How does a helical binder hold on to a patch of β-strands where oily side chains lie among charged ones? Covering the nonpolar groups is favorable, but it can also strip water from neighboring charges, which then need partners of their own. That is the problem at this site on a PilZ domain-containing protein. All structures and outcomes below come from a structural model, so the effects are plausible predictions that no experiment has checked.

Target sequence: MTERRKLERIDVDEVAYMFGDGASSRCRVLNMSEHGAAIELPSKRFVNSTFKLMLEKDRTVYSCRLIWSNDNRIGVSFE

Starting design, an 80-residue minibinder: MSKLEILKKKDKKLGKKMEKMLSEDNKQKAMPYMVEIQELIQKQEKKGEGQEDEEIFKKIEKLLDKLTNLVEKLIKEENQ

A model of the two together, with the target as the first chain:
Amino acid sequence: MTERRKLERIDVDEVAYMFGDGASSRCRVLNMSEHGAAIELPSKRFVNSTFKLMLEKDRTVYSCRLIWSNDNRIGVSFE
Amino acid sequence: MSKLEILKKKDKKLGKKMEKMLSEDNKQKAMPYMVEIQELIQKQEKKGEGQEDEEIFKKIEKLLDKLTNLVEKLIKEENQ
Repeated sequence: MTERRKLERIDVDEVAYMFGDGASSRCRVLNMSEHGAAIELPSKRFVNSTFKLMLEKDRTVYSCRLIWSNDNRIGVSFE
Repeated sequence: MSKLEILKKKDKKLGKKMEKMLSEDNKQKAMPYMVEIQELIQKQEKKGEGQEDEEIFKKIEKLLDKLTNLVEKLIKEENQ
């Protein structure tokens, strides 16, 4: 184990929902940590700078801020 | 079992019912209630231990009742 690895994200492959402005979209969380996640969308599209993310499995809600976007994948930080 | 744990268990059971019995389109109709319930649960958990807020519990109970009624209505609509 190394100090760098305790900051690495864990691969999770979870179904989730992005919610904002009264609308929701289904997505897939590819990996996550205490501080953020990488998310795969069904298609490339515009994403608001802030939104809520709810995991389908345990219904945990995260307040997310968009950090990066590339093709149909986005990275977020949790507030 | 604490009051919050009882409410979380009810919420989890309802979520499983929706997952099993509702289409994706209808699950999305329930989403505003689901998100608000989870945010209230998380708000109560952020309070220090032993600082239960009865107003939060009342809000969760009301939302769970509304969500239950909506889910039952949507299940009936999907059957006809």

The target's strands present Tyr17, Phe19, Met54 and Val61 among the charged Arg26, Lys52 and Arg59, while Ser24 and Glu56 lie in loops. The binder meets them mainly with its second helix, and its first helix supplies Asp11 and Glu19. Each variant is compared with the parent sequence, meaning the best design up to that point.

What happens when the binder's second helix takes both Q28E and Q38N?

Prediction: The variant binds better, and both swaps are carried forward. Gln28 only grazes the target's Ser24 and Arg26, whereas Glu28 makes hydrogen bonds involving backbone atoms with both. The shorter Asn38 stays against the target's Arg59 and trades Val61 for Met54. The new hydrogen bonds may anchor the helix, but neither swap can be credited alone.

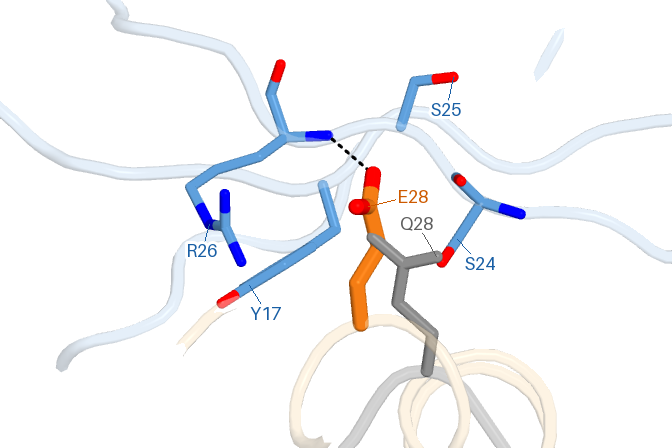
Q28E beside the target's Tyr17, Ser24, Ser25 and Arg26, with the old side chain gray, the new one orange and target residues blue. In every panel, a dashed line is a polar contact in that particular model; the text goes by what most predictions agree on, which may be fewer bonds.

What does G15F do in the binder's first helix?

Prediction: Binding improves, and Phe15 joins the parent sequence. Glycine has no side chain and scarcely reaches the target's Arg59, while phenylalanine rests against both Arg59 and Glu56. These charged residues have nonpolar stems that a ring can cover, which probably explains the gain. Replacing glycine may also steady the helix.

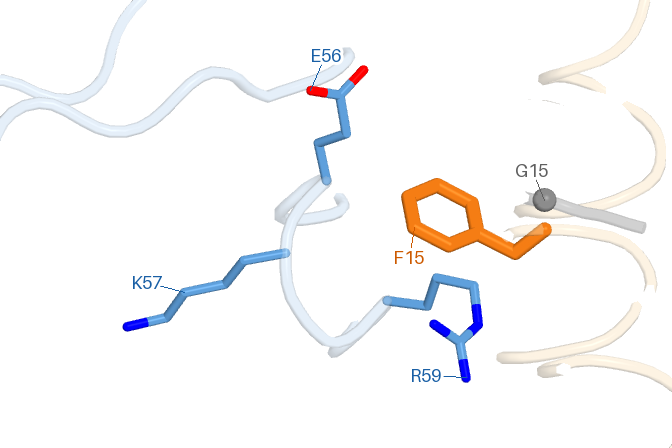
G15F with the target's Glu56, Lys57 and Arg59.

How does the second helix respond to N38Y?

Prediction: The variant binds far worse, and the parent sequence stands. Asn38 lies against the target's Arg59, but with tyrosine the model finds no reliable placement for the binder. The ring may be too bulky here, though no dependable contacts are available to show it.

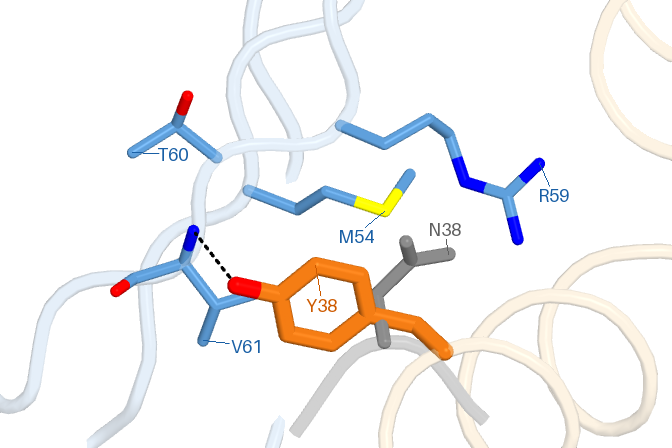
N38Y with the target's Met54, Arg59, Thr60 and Val61.

What is the effect of D11L, in the first helix?

Prediction: Binding is much weaker, so Asp11 stays. Aspartate forms a salt bridge with the target's Arg59, and leucine makes no lasting contact with the target. The binder seems to give up a charge pair and get no packing in return.

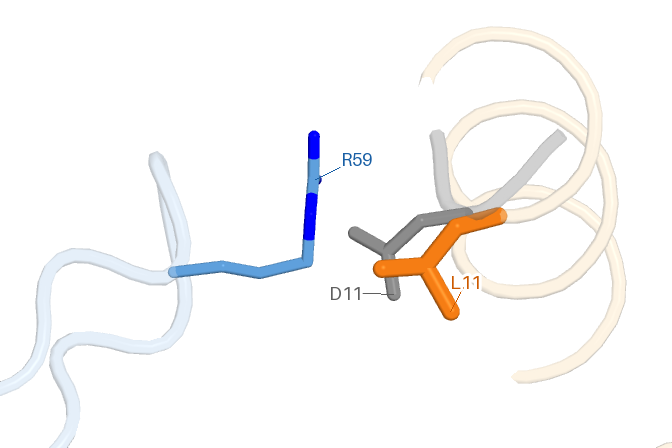
D11L with the target's Arg59.

And what of D11Y at the same position?

Prediction: This variant also binds far worse and is dropped. Tyrosine can hydrogen bond, but it lacks the charge that pairs Asp11 with the target's Arg59, and the binder's placement becomes uncertain. Together, the leucine and tyrosine results suggest that the negative charge matters.

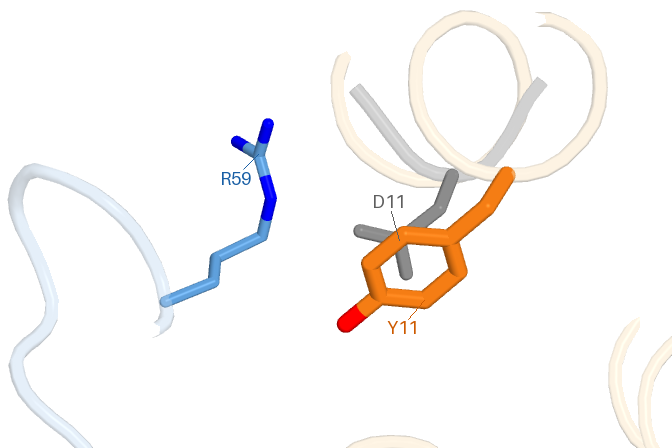
D11Y with the target's Arg59.

How does F15S compare with the parent sequence?

Prediction: It binds much worse, and Phe15 is kept. Serine hydrogen bonds to the target's Arg59 but gives up the ring's packing on Arg59 and Glu56. The binder's Lys27 also loses its salt bridge to Glu56. One small polar contact apparently cannot replace a broad nonpolar surface.

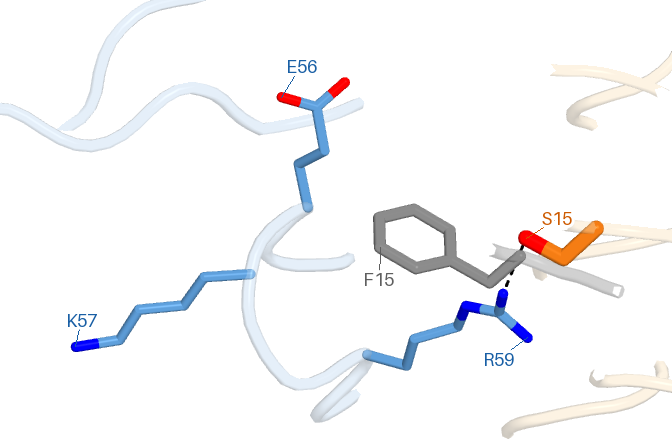
F15S with the target's Glu56, Lys57 and Arg59.

What follows from K27A in the second helix?

Prediction: Binding falls sharply, so Lys27 remains. Lysine pairs with the target's Glu56, whereas alanine only brushes the target's Ser24. The binder shifts: its Phe15 leaves Glu56 for Tyr17 and Met54, and its Glu24 loses a salt bridge to Arg26. Lys27 probably helps set the binder's position, and may offset the repulsion between Glu56 and nearby binder glutamates.

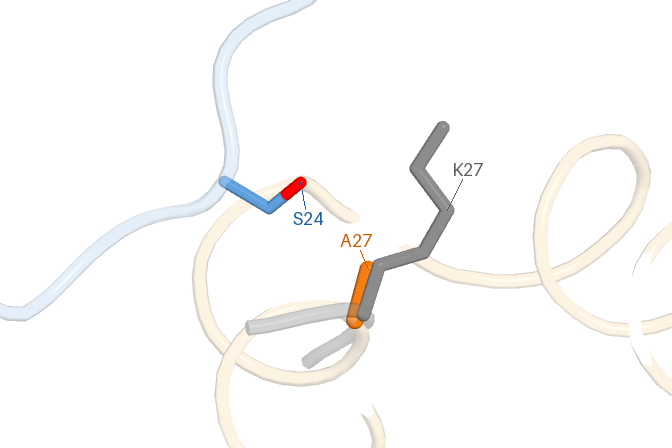
K27A with the target's Ser24, the old binder laid onto the new pose.

What happens when K27G is combined with V35A?

Prediction: The variant binds far worse, with no trustworthy arrangement of the complex, and neither swap is kept. In the parent sequence, Lys27 pairs with the target's Glu56 and Val35 sits on its Phe19 and Met54. Both side chains are cut back, and glycine may loosen the helix. Since removing the lysine is already costly alone, the share due to V35A is unknown.

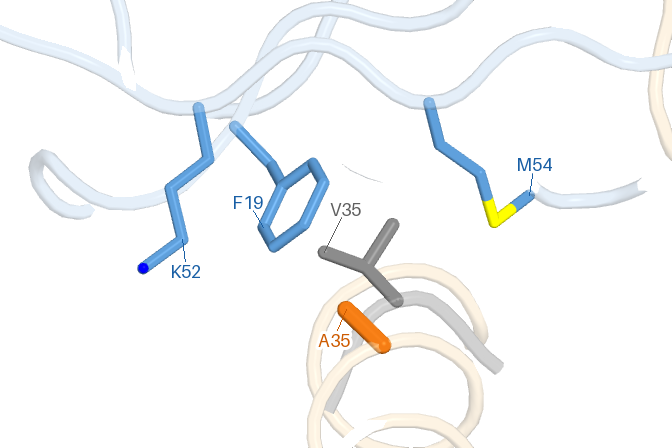
V35A with the target's Phe19, Lys52 and Met54.

How does M31Y fare, in the middle of the contact stretch of the second helix?

Prediction: It binds much worse, and the parent sequence keeps Met31, which rests on the target's Tyr17. The model cannot settle on a placement for the variant. Perhaps a flexible methionine fits where a rigid ring cannot, but the contacts leave the cause open.

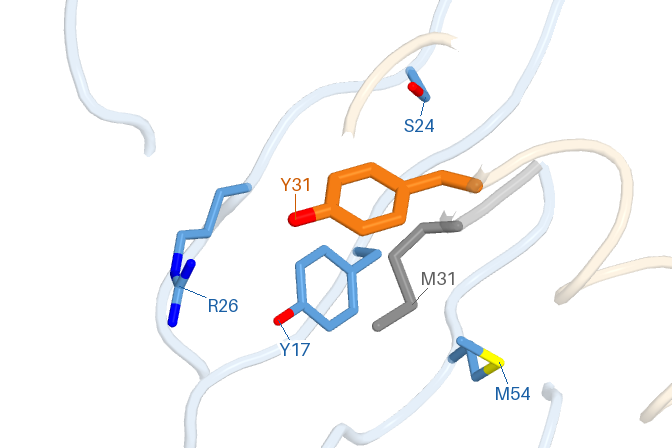
M31Y with the target's Tyr17, Ser24, Arg26 and Met54.

Back in the first helix, what does F15E do?

Prediction: Binding is far weaker, the binder's placement is doubtful, and the swap is discarded. Glutamate could in principle pair with the target's Arg59, but Phe15 also touches the target's Glu56. Losing the ring while bringing like charges together is a plausible explanation.

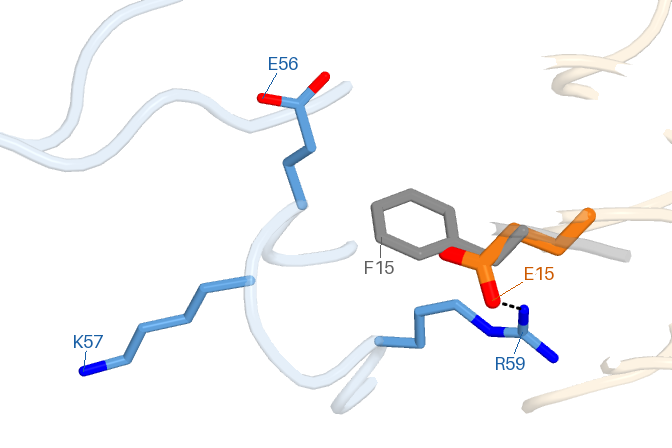
F15E with the target's Glu56, Lys57 and Arg59.

What comes of pairing F15Y with N38Q?

Prediction: The variant binds far worse, so both swaps are left behind. Tyr15 still lies on the target's Arg59 but no longer on Glu56, and the binder's Lys27 loses its bridge to Glu56. Gln38, the starting residue, keeps the Arg59 contact and regains the target's Val61. The added hydroxyl may disturb the fit around Glu56, but the effects of the swaps cannot be separated.

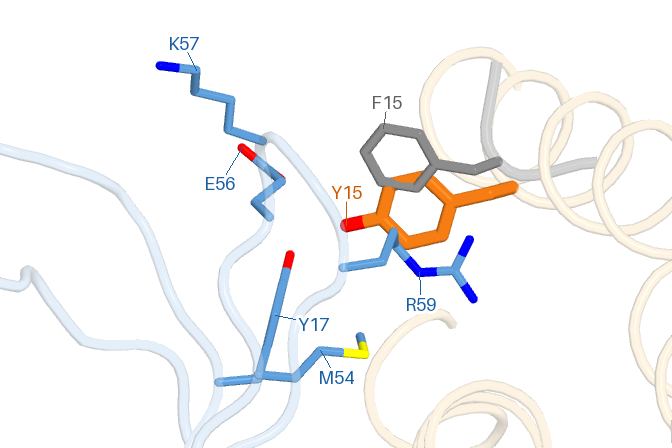
F15Y with the target's Tyr17, Met54, Glu56, Lys57 and Arg59.

Farther along the second helix, what do E39D and Q42L do together?

Prediction: They weaken binding greatly, leaving no dependable model of the complex, and are not adopted. Glu39 lies along the target's Lys52 and forms a salt bridge with it, while Gln42 touches the target's Val61 and hydrogen bonds to its backbone. Aspartate has less reach, and leucine's side chain cannot hydrogen bond. Either change, or both, could be responsible.

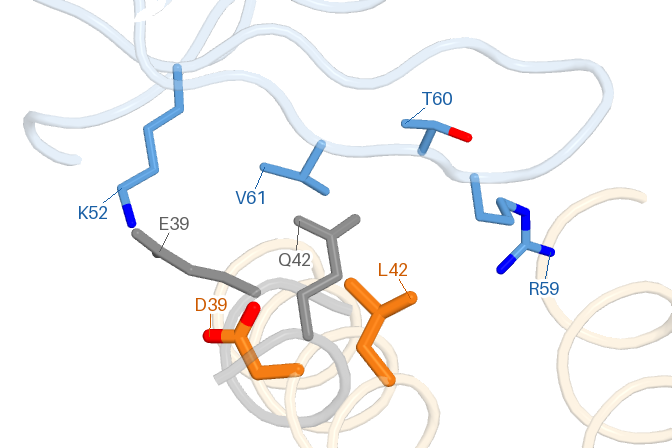
E39D and Q42L with the target's Lys52, Arg59, Thr60 and Val61.

What is the result of E24D, toward the start of that helix?

Prediction: Binding is about the same, and the parent sequence retains Glu24. Aspartate preserves the salt bridge to the target's Arg26 and no longer sits close to the like-charged Glu56. That relief brings no clear gain, suggesting that either acid will serve as long as it reaches Arg26.

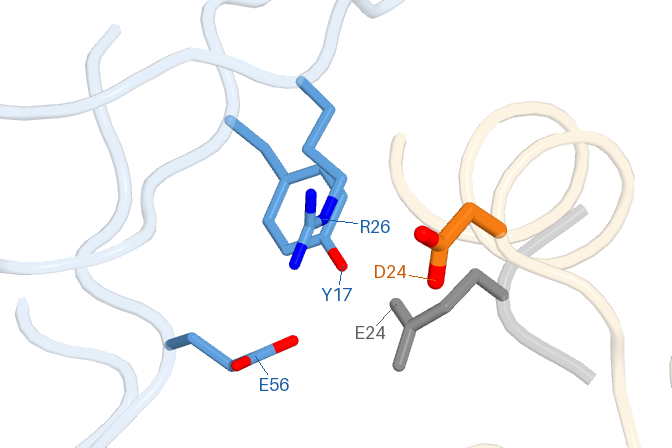
E24D with the target's Tyr17, Arg26 and Glu56.

How does the first helix take F15H?

Prediction: The variant binds much worse, and Phe15 stays. Histidine still leans on the target's Arg59, but it replaces packing on Glu56 with a hydrogen bond to that residue's backbone. As with serine, a new hydrogen bond does not appear to make up for the lost nonpolar cover.

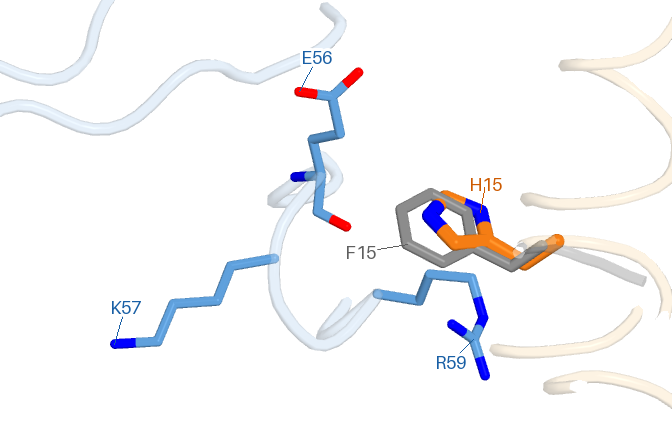
F15H with the target's Glu56, Lys57 and Arg59.

What does V35Q do in the second helix?

Prediction: Binding drops steeply, the model gives no firm placement, and the swap is set aside. Val35 sits on the target's Phe19 and Met54. An amide in this oily spot would probably shed water without finding a hydrogen-bond partner.

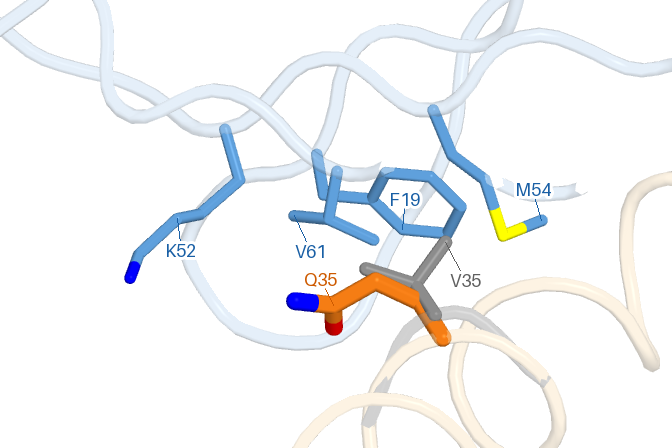
V35Q with the target's Phe19, Lys52, Met54 and Val61.

And what of V35I at the same position?

Prediction: This variant binds better and becomes the parent sequence. Isoleucine keeps the target's Met54 and, in place of Phe19, reaches Tyr17, Lys52 and Val61. The binder's Glu24 also recovers a hydrogen bond to Tyr17 that is present in the starting design. The extra carbon likely fills the space more fully while staying nonpolar, unlike glutamine.

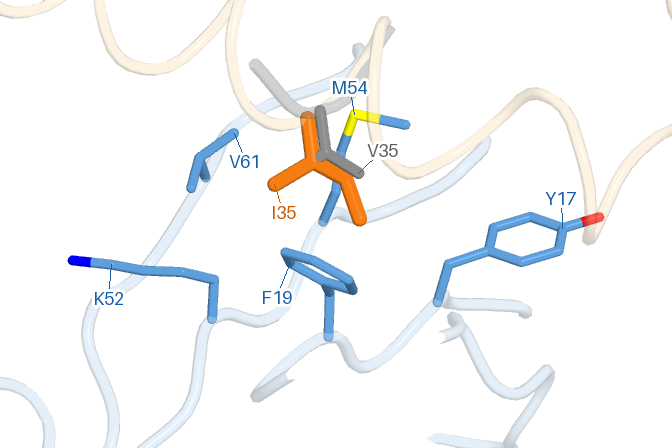
V35I with the target's Tyr17, Phe19, Lys52, Met54 and Val61.

How does Q42I affect the edge of the interface?

Prediction: The variant binds far worse, so Gln42 is retained. Isoleucine still touches the target's Val61 but cannot hydrogen bond to its backbone. Some contacts form elsewhere, yet the binder's Glu24 and Glu28 both lose hold of the target's Tyr17. Gln42's hydrogen bond may keep the whole helix aligned, which would also fit the earlier variant containing Q42L.

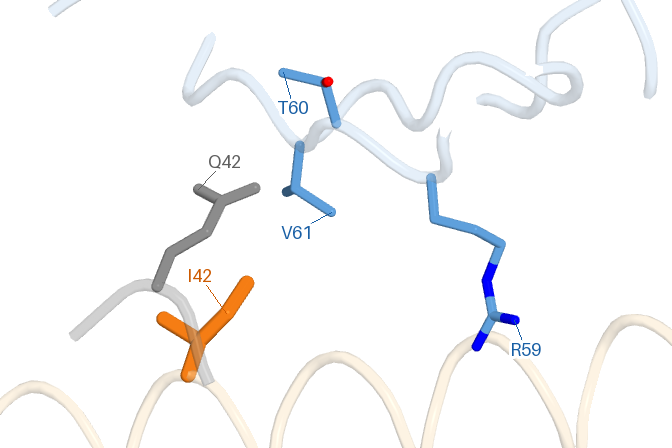
Q42I with the target's Arg59, Thr60 and Val61.

What happens with N38E and E39S side by side?

Prediction: The variant binds worse, and neither swap is carried forward. Glu38 adds a salt bridge to the target's Arg59 and reaches Met54 and Val61, while the binder's Met34 loses contact with Arg59. Ser39 still touches the target's Lys52 but cannot form a salt bridge. Since Arg59 already pairs with the binder's Asp11, another partner may be worth less than the lost Lys52 pair, though neither swap is tested alone.

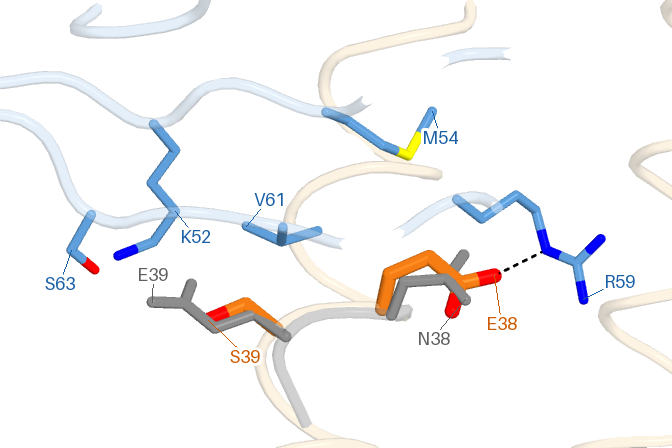
N38E and E39S with the target's Lys52, Met54, Arg59, Val61 and Ser63.

The best design overall carries G15F, Q28E, V35I and Q38N. It is predicted to bind far better than the starting design, and its interface is modelled with confidence.

Final design: MSKLEILKKKDKKLFKKMEKMLSEDNKEKAMPYMIEINELIQKQEKKGEGQEDEEIFKKIEKLLDKLTNLVEKLIKEENQ

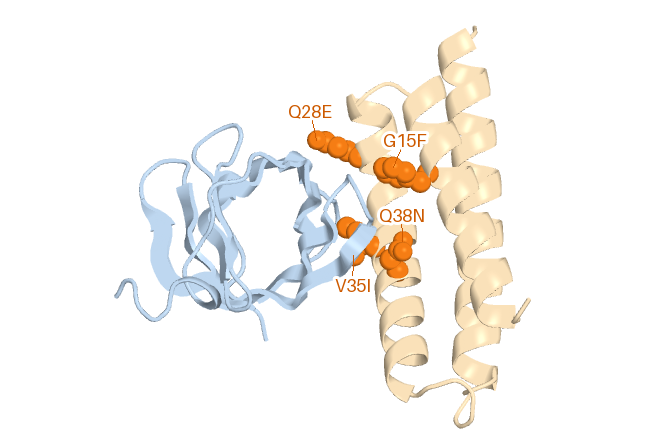
The whole final complex, with the target pale blue, the binder pale orange and the side chains that differ from the start shown as orange spheres.

For this target, the predictions favor a closely fitted nonpolar center. Isoleucine at binder position 35 covers the target's Tyr17, Met54 and Val61, supported by the binder's Met31 on Tyr17, Pro32 on Phe19 and Met34 on Met54. At binder position 15, they favor phenylalanine lying across the target's Glu56 and Arg59.

Around that center, they favor matched polar partners: the binder's Asp11 for the target's Arg59, Lys27 for Glu56, either acid at position 24 for Arg26, and Gln42 for the backbone of Val61. The binder's Glu28 and Asn38 are supported as a pair, and keeping Glu39 opposite the target's Lys52 looks prudent, although it is never changed alone.

The predictions argue against polar replacements for the binder's Phe15 or Ile35, tyrosine at positions 31 or 38, and trading Asp11, Lys27 or Gln42 for side chains that cannot make the same salt bridges or hydrogen bonds.